# Shaping a nanobody against a NifX-family protein

A glutamate sits on a helix of the target, with a histidine beside it and a patch of valine, leucine and alanine close by. This mix of charge and nonpolar surface belongs to a predicted Fe-Mo cluster-binding protein of the NifX family, from Sharpea.

Target sequence: MKIAVPFENENVYSDFGSAKQFKVYNIEDQSIKSTQILDTKGIKFGALAVLLNEHDVKLVLLDEVSKGSASALKTNGIQYEEHVTGNCDSCVKEYLSREE

Starting nanobody: QVQLQESGGGLVQAGGSLRLSCAASGSTFTIFSMGWYRQAPGKEREQVAGILIDGSTKYADSVKGRFTISRDNDTVYLQMNSLKPEDTAVYYCAARPIINYETGLLEDYWGQGTQVTVSS

Folding the sequences together gives this model.
């Protein structure tokens, strides 16, 4: 499965809807197998949920998200966890440790 | 309203090549993805290749290295090389414009399909 995090300088970017990049983590057997940086190409707001869905993202760890963007994530079958801050890699590893 | 016109299908021997094309006409869209899907008899329609809304490409594992998708404005192409009998299907062109950016609402447009038959 794939997890995405709004990304800036190794950290969670505070505003989902205006993120310029996402760090996408490919998870297999509860471990990070690979990562990529996904450029949003000027796509914003609820359209980001479409972008993420097209890239097979199933979960977003994020800080802040508007009601409209959160609704778009749900409509696209993407789960999300709010109020996630700090280093992106650490946030994903911490999430994976909780889900065991 | 978008209309999609497919061409390039046909009968080919295994190992051969075909090039599909699909031209979109109608309403103007700012951001949309285009792609190719296929459906074999008795099976569900599956995505073969796509050009996503960010311009990146996506392929089904079964066609990676053999098929290439490309796009020139509102026309999308699928170059199919090293064809196998299991590639036999009706191939559909699709376009998926975002019609509401706040909600991420999509509208799906489909072509009528073009038959690809790969004989052994």
């Amino acid at each position: 499965m794939k997890i995405a995090v709004p990304f800036e300088n190794e950290n969670v970017y505070s505003d989902f809807g205006s993120a310029k990049q996402f760090k996408v983590y490919n998870i297999e057997d509860q471990s990070i197998k690979s990562t990529q940086i996904l450029d949003t190409k000027g796509i914003k707001f609820g359209a980001l949920a479409v972008l993420l869905n097209e890239h097979d993202v199933k979960l977003v760890l994020l800080d802040e998200v508007s009601k409209g963007s959160a609704s778009a994530l749900k409509t696209n079958g993407i789960q999300y966890e709010e109020h996630v801050t700090g280093n992106c890699d650490s946030c994903v590893k911490e999430y994976l440790s909780r889900e065991e | 309203q978008v209309q999609l016109q497919e061409s390039g299908g046909g009968l080919v021997q295994a190992g051969g090549s075909l090039r599909l094309s699909c031209a979109a006409s109608g309403s103007t869209f700012t951001i949309f993805s285009m792609g190719w899907y296929r459906q074999a008899p008795g099976k569900e329609r599956e995505q073969v290749a796509g050009i996503l809304i960010d311009g990146s490409t996506k392929y089904a594992d079964s066609v990676k290295g053999r098929f290439t998708i490309s796009r020139d404005n509102d026309t999308v192409y699928l170059q199919m090389n090293s064809l196998k009998p299991e590639d036999t299907a009706v191939y559909y062109c699709a376009a998926r414009p975002i019609i509401n950016y706040e909600t991420g609402l999509l509208e799906d447009y489909w072509g009528q399909g073009t038959q690809v038959t790969v004989s052994s």

Every structure and outcome here is computed, and none has been tested in the laboratory. Residues are numbered sequentially along each chain, without an antibody scheme. Each mutant is compared with its parent, the best design so far, and substitutions are always in the binder.

## D54K, S56E and G104L

In CDR2, binder D54 and S56 hydrogen-bond to target H55, and D54 also rests on target L51. In CDR3, G104 grazes the target around A47. How do D54K, S56E and G104L alter recognition?

Predicted recognition worsens greatly, with no reliable pose. The new charges may disrupt bonding to H55, or leucine may crowd the interface, but these effects cannot be separated.

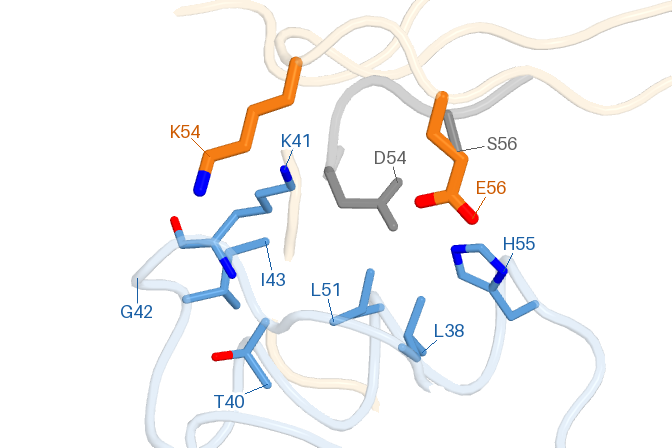
D54K and S56E are overlaid on the parent's pose, with old side chains gray, new ones orange, and target residues, including L51 and H55, blue. Dashes in these pictures mark polar contacts in a single prediction; some don't hold up in repeat predictions, and the text doesn't count them.

## S33N, I53L and G104P

Binder S33 hydrogen-bonds to target E54, binder I53 lies against target I43, V50, L51 and E54, and binder G104 makes only glancing contact. If we make S33N, I53L and G104P, do we lose affinity?

Yes, predicted affinity falls sharply. No convincing complex forms, so the contacts cannot tell us why.

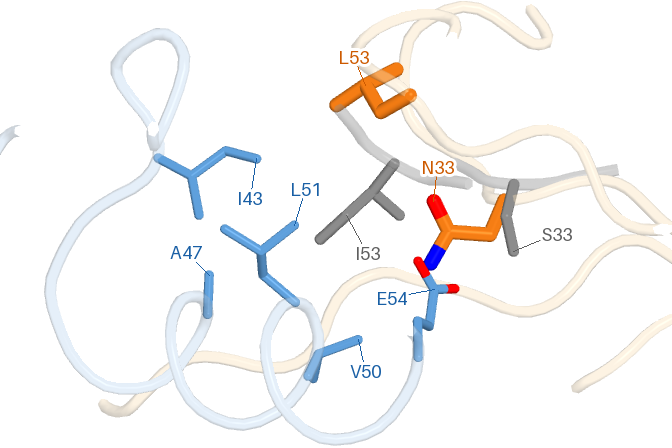
I53L and S33N are overlaid on the parent's pose near target I43, V50, L51 and E54.

## L52N

Binder L52 leans on target E54 and H55. Should the L52N mutant bind worse than the parent?

Yes, it is predicted to bind worse. Asparagine only brushes target E54, binder S33 loses its hydrogen bond, and binder F32 replaces I53 against target V50 and L51. A nonpolar side chain at 52 probably helps seat the loop.

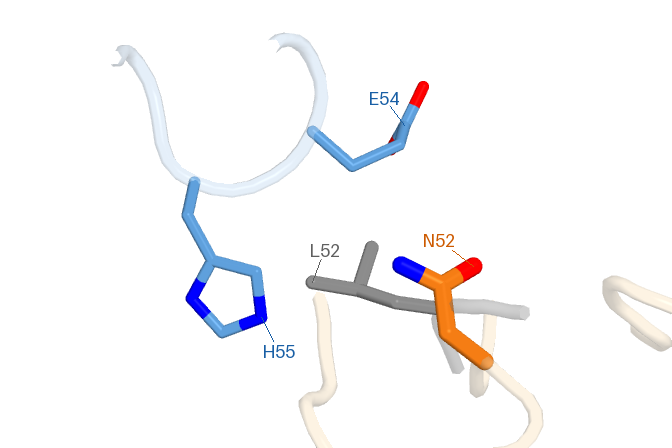
L52N is shown beside target E54 and H55.

## L52Y, I53H and Y101L

Binder L52 and I53 cover the target helix around E54, while binder Y101 forms backbone hydrogen bonds with target G46 and A47. Does a mutant with L52Y, I53H and Y101L bind better or worse?

Much worse, by prediction, and its placement is uncertain. Two adjacent rings may fit CDR2 poorly, though Y101L could also contribute.

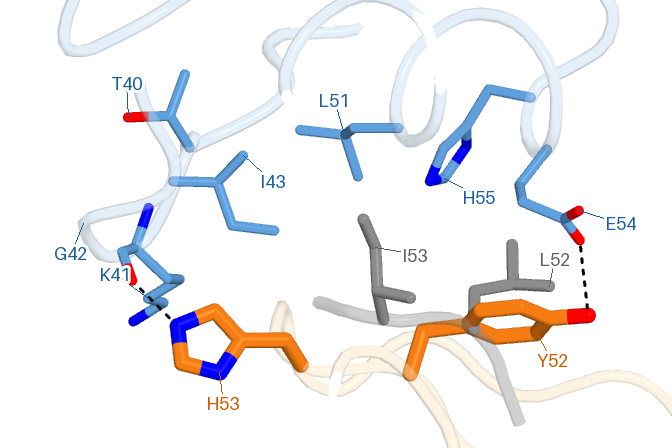
I53H and L52Y appear with target I43, L51, E54 and H55.

## L52H and D54E

Binder L52 and D54 both meet target H55, one by packing and the other by a hydrogen bond. Do L52H and D54E weaken or strengthen the grip?

They weaken the modelled grip, leaving no dependable pose. Added polarity at 52 and added length at 54 are both plausible causes.

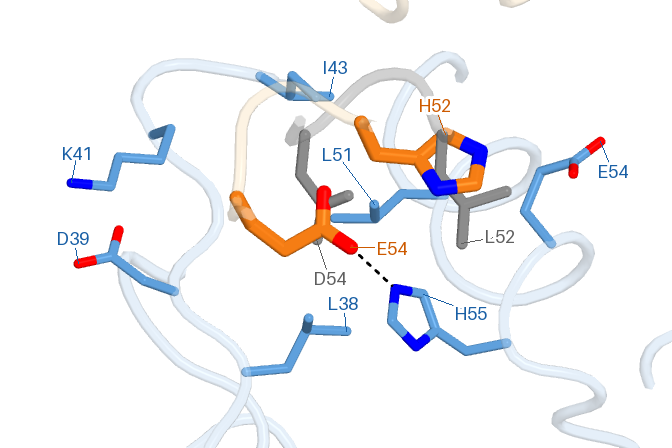
D54E and L52H are drawn near target L51, E54 and H55.

## I53W

Binder I53 nestles against target I43, V50 and L51, and makes a backbone hydrogen bond with target E54. How does I53W alter recognition?

Computed recognition becomes far worse. The binder finds no settled position, which suggests that the large indole ring does not fit.

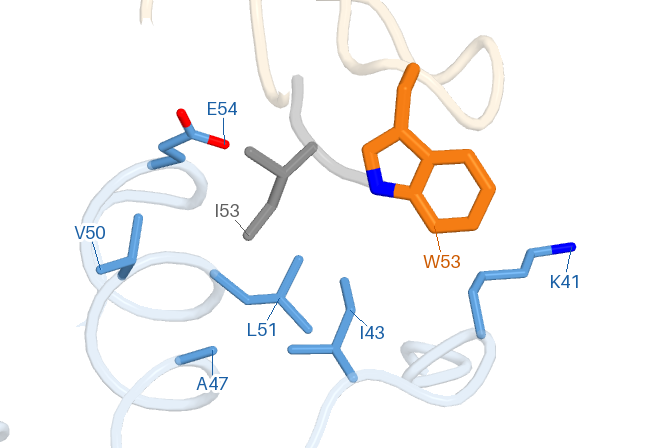
I53W is overlaid on the parent's pose among target I43, V50, L51 and E54.

## L52V and S56Y

Binder L52 touches target E54 and H55, and binder S56 hydrogen-bonds to that histidine. If we make L52V and S56Y, do we lose affinity?

No, predicted affinity rises, and this mutant becomes the parent. Valine still touches target E54, while tyrosine lies across it and H55. Binder F32 takes over target V50 and L51 from binder I53, and binder S33 loses its hydrogen bond. The broader ring at 56 may help, but neither substitution is tested alone.

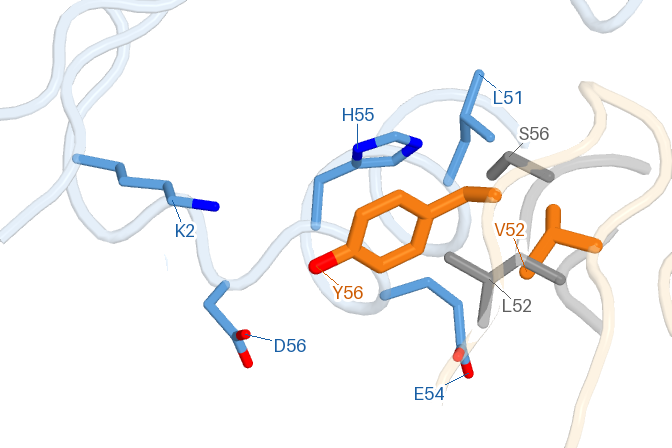
S56Y and L52V are shown with target K2, E54, H55 and D56.

## D54E

Binder D54 hydrogen-bonds to target H55. Should D54E, which adds one methylene, bind worse than the parent?

Yes, it is expected to bind far worse. Glutamate keeps the bond and reaches target L38, K41 and L51, but binder K58 loses its salt bridge to target D56. The extra length may displace CDR2, so more contact need not mean a better fit.

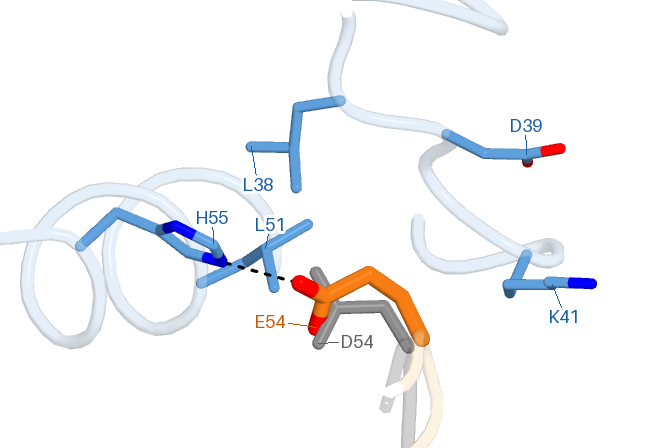
D54E appears among target L38, K41, L51 and H55.

## V52L and Y56F

Binder V52 touches target E54, and binder Y56 covers target E54 and H55. Does a mutant with V52L and Y56F bind better or worse?

Neither: predicted binding is about the same, and the parent stays. Leucine meets target E54 and phenylalanine meets H55, although the salt bridge to target D56 goes. A branched aliphatic residue paired with a ring seems adequate in either form.

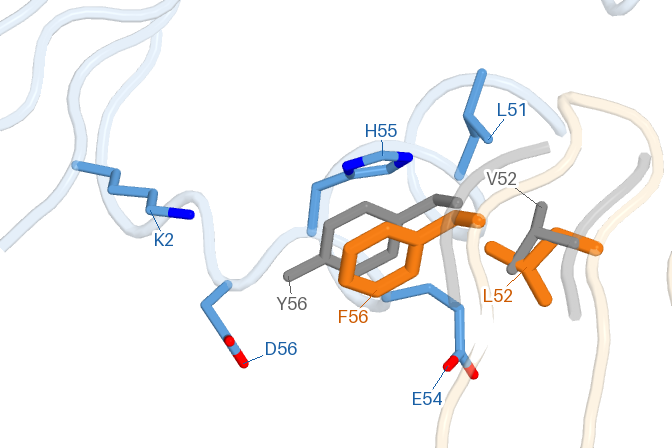
Y56F and V52L are drawn beside target E54, H55 and D56.

## F32V, I53V and D54P

Binder F32 covers target V50, L51 and E54, while binder I53 and D54 meet target I43 and H55 respectively. Do F32V, I53V and D54P weaken or strengthen the grip?

They greatly weaken the predicted grip, and no clear pose emerges. Smaller side chains may leave gaps, and proline cannot supply aspartate's hydrogen bond.

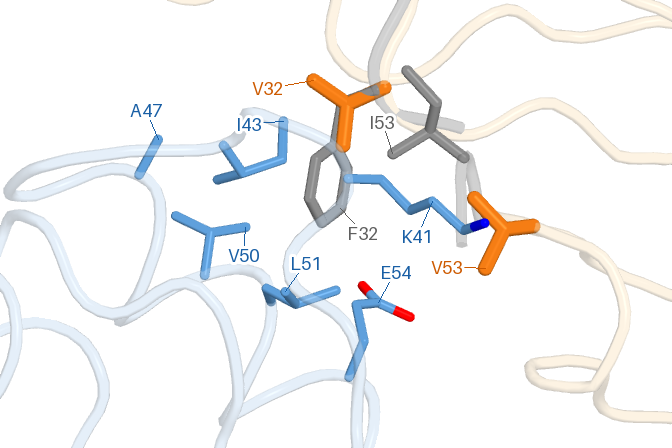
F32V and I53V are overlaid on the parent's pose near target I43, V50 and L51.

## Y101L and G104L

Binder Y101 rests on target I43 and A47 and bonds to the target backbone, while binder G104 skims target G46, A47 and V50. How do Y101L and G104L alter recognition?

Modelled recognition drops steeply, with no trustworthy pose. CDR3 may need glycine's small size or flexibility, though either leucine could be responsible.

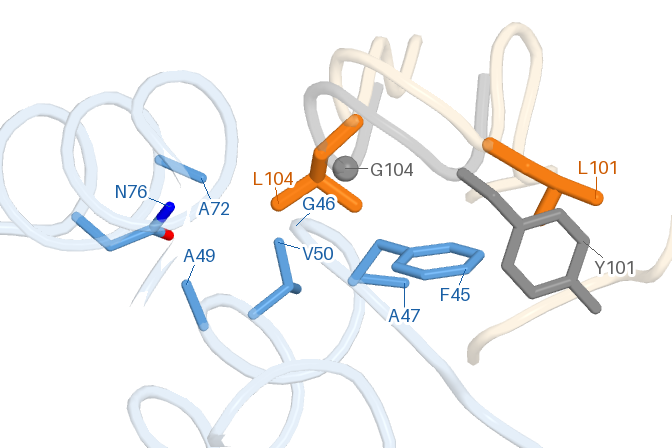
G104L and Y101L appear with target G46, A47, V50 and N76.

## Y101M

Binder Y101 touches target I43 and A47, and its backbone bonds to target G46 and A47. If we make Y101M, do we lose affinity?

No, we gain predicted affinity, and Y101M is carried forward. Methionine preserves those contacts and adds target K44, perhaps because a flexible, unbranched chain follows the target loop more closely.

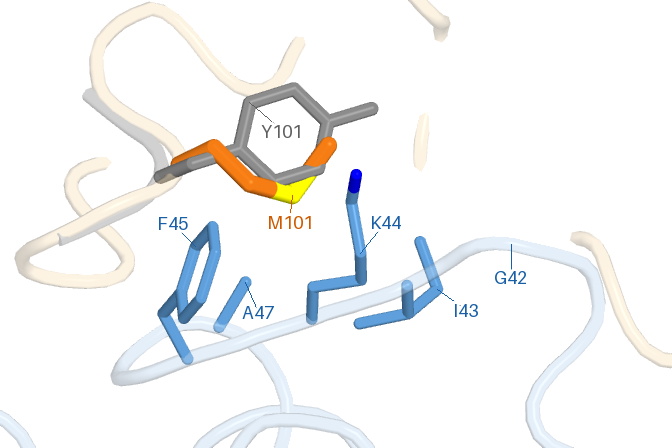
Y101M is shown against target I43, K44 and A47.

## L106F

Binder L106 only just reaches target V50. Should the L106F mutant bind worse than the parent?

Yes, computed binding is worse. The ring settles against target A47 and V50, so the contacts do not explain the loss.

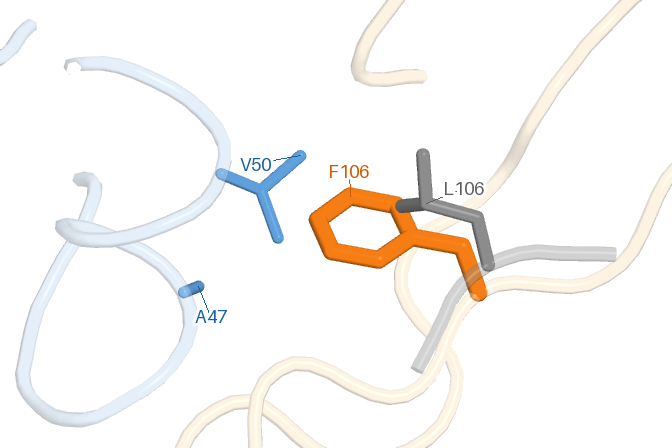
L106F is drawn beside target A47 and V50.

## P97V

Binder P97, in CDR3, has no lasting contact with the target. Does P97V bind better or worse?

Neither: predicted binding is about level, so the parent stays. Valine also makes no steady contact, but binder R96 gains a salt bridge to target E54. Removing proline may let its neighbour reorient.

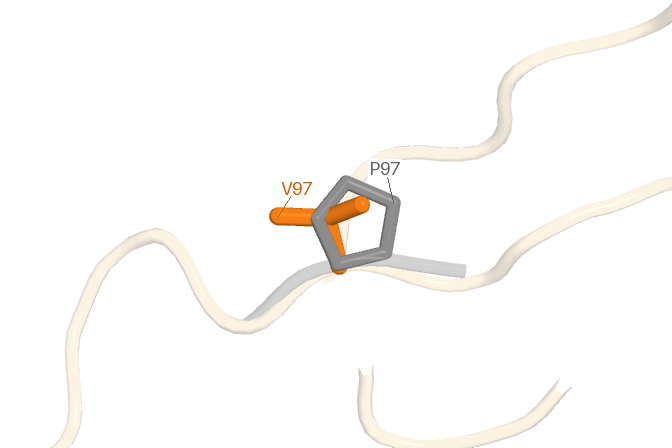
P97V is shown with no target residue near enough to draw.

## F32I

In CDR1, F32 lies across target V50, L51 and E54. Does F32I weaken or strengthen the grip?

It weakens the predicted grip severely. Isoleucine retains V50 and L51, and binder S33 regains its hydrogen bond, but the pose shifts. Binder Y56 leaves target E54, and binder M101 leaves target I43 and K44. That movement probably costs more than the local change does.

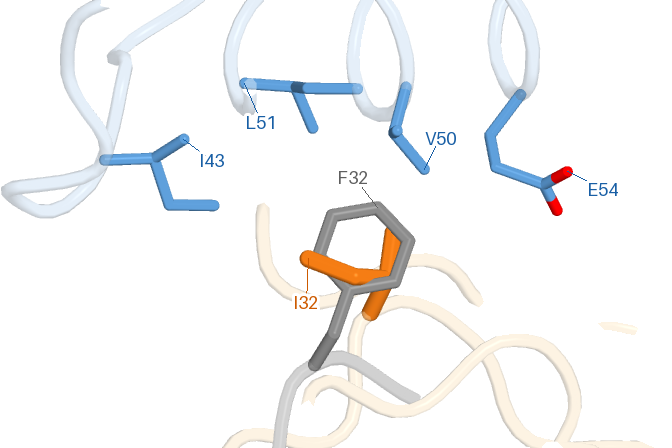
F32I appears with target I43, V50, L51 and E54.

## F32I, P97V and L106F

Binder F32 covers target V50, L51 and E54, binder P97 makes no steady contact, and binder L106 grazes V50. How do F32I, P97V and L106F together alter recognition?

Predicted recognition improves, making this the parent, although none helps alone. Isoleucine meets target I43, V50 and L51, and phenylalanine meets V50. Binder S33 and R96 both bond to target E54, while binder Y56 trades that residue for a hydrogen bond to target K2. Binder M101 keeps its contacts. A smaller residue at 32 may suit the altered CDR3.

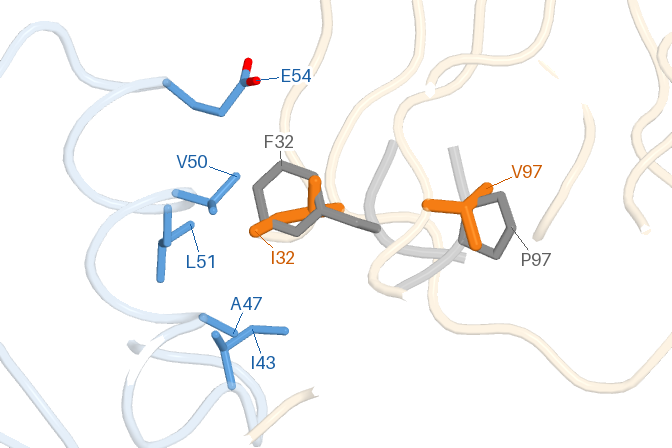
F32I and P97V are shown with target I43, V50, L51 and E54.

## D54E and R96E

Binder D54 bonds to target H55, and binder R96 pairs with target E54. If we make D54E and R96E, do we lose affinity?

Yes, predicted affinity falls a long way. The glutamate at binder 54 keeps its bond and touches target L38 and K41. The one at 96 brings a negative charge near target E54, which also loses its bond to binder S33. Repulsion likely adds to the cost of D54E.

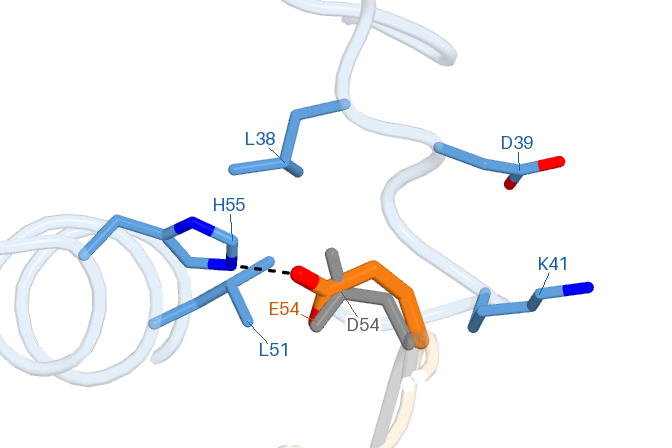
D54E is drawn among target L38, K41 and H55.

## D54E and Y56F

Binder D54 and Y56 both meet target H55, and the tyrosine also hydrogen-bonds to target K2. Should a mutant with D54E and Y56F bind worse?

Yes, it is predicted to bind worse. Both residues keep H55, and glutamate again reaches target L38 and K41. However, the K2 bond goes with the hydroxyl, and binder I32 loses target I43. Either substitution may contribute.

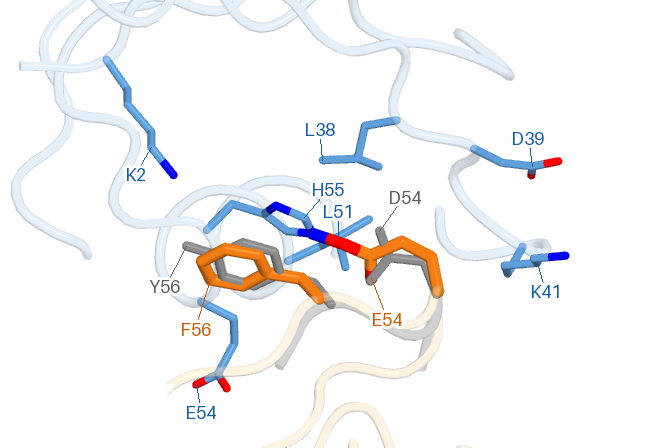
D54E and Y56F appear near target K2, L38, K41 and H55.

## V52A and Y56L

Binder V52 rests on target E54, and binder Y56 engages target K2 and H55. Does a mutant with V52A and Y56L bind better or worse?

Worse: modelled binding drops. Alanine makes no steady contact, and leucine keeps only H55. Binder K58 moves its salt bridge from target E54 to target D56. The smaller pair probably covers this edge less well.

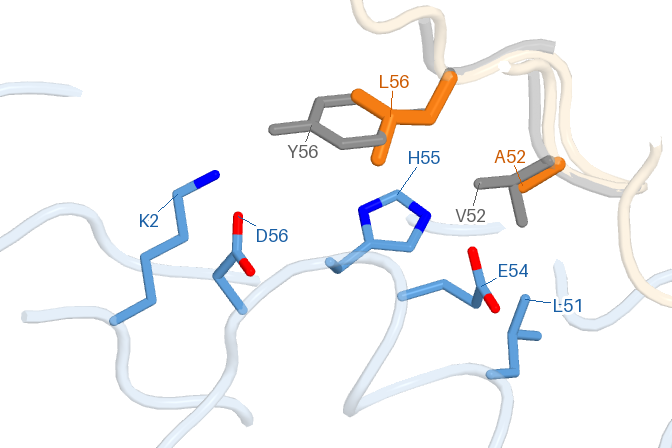
Y56L and V52A are shown beside target K2, E54, H55 and D56.

## What this target wants

The best design carries F32I, L52V, S56Y, P97V, Y101M and L106F, and is predicted to bind far better than the start, with a confidently modelled interface.

Final sequence: QVQLQESGGGLVQAGGSLRLSCAASGSTFTIISMGWYRQAPGKEREQVAGIVIDGYTKYADSVKGRFTISRDNDTVYLQMNSLKPEDTAVYYCAARVIINMETGLFEDYWGQGTQVTVSS

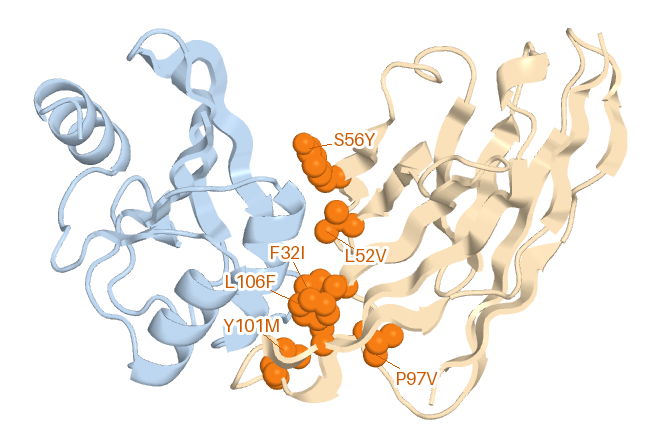
The final complex shows the target in pale blue and the binder in pale orange, with side chains changed from the start as orange spheres.

The predictions favor nonpolar cover over target I43, A47, V50 and L51, supplied by binder I32, I98, M101 and F106. Of these, I32 and F106 help only when introduced together with V97. Binder M101 and E102 add backbone hydrogen bonds at the start of the target helix, around G46.

They also favor surrounding target E54 with a hydroxyl and positive charges, from binder S33, K58 and R96, with valine or leucine at binder 52. Target H55 is best served by a short aspartate at binder 54 and a ring at 56, where tyrosine can also reach target K2.

In the binder, the predictions argue against glutamate at 54 or 96, tryptophan at 53 and polar residues at 52. Keeping G104 is prudent too, although it is only ever replaced alongside other substitutions.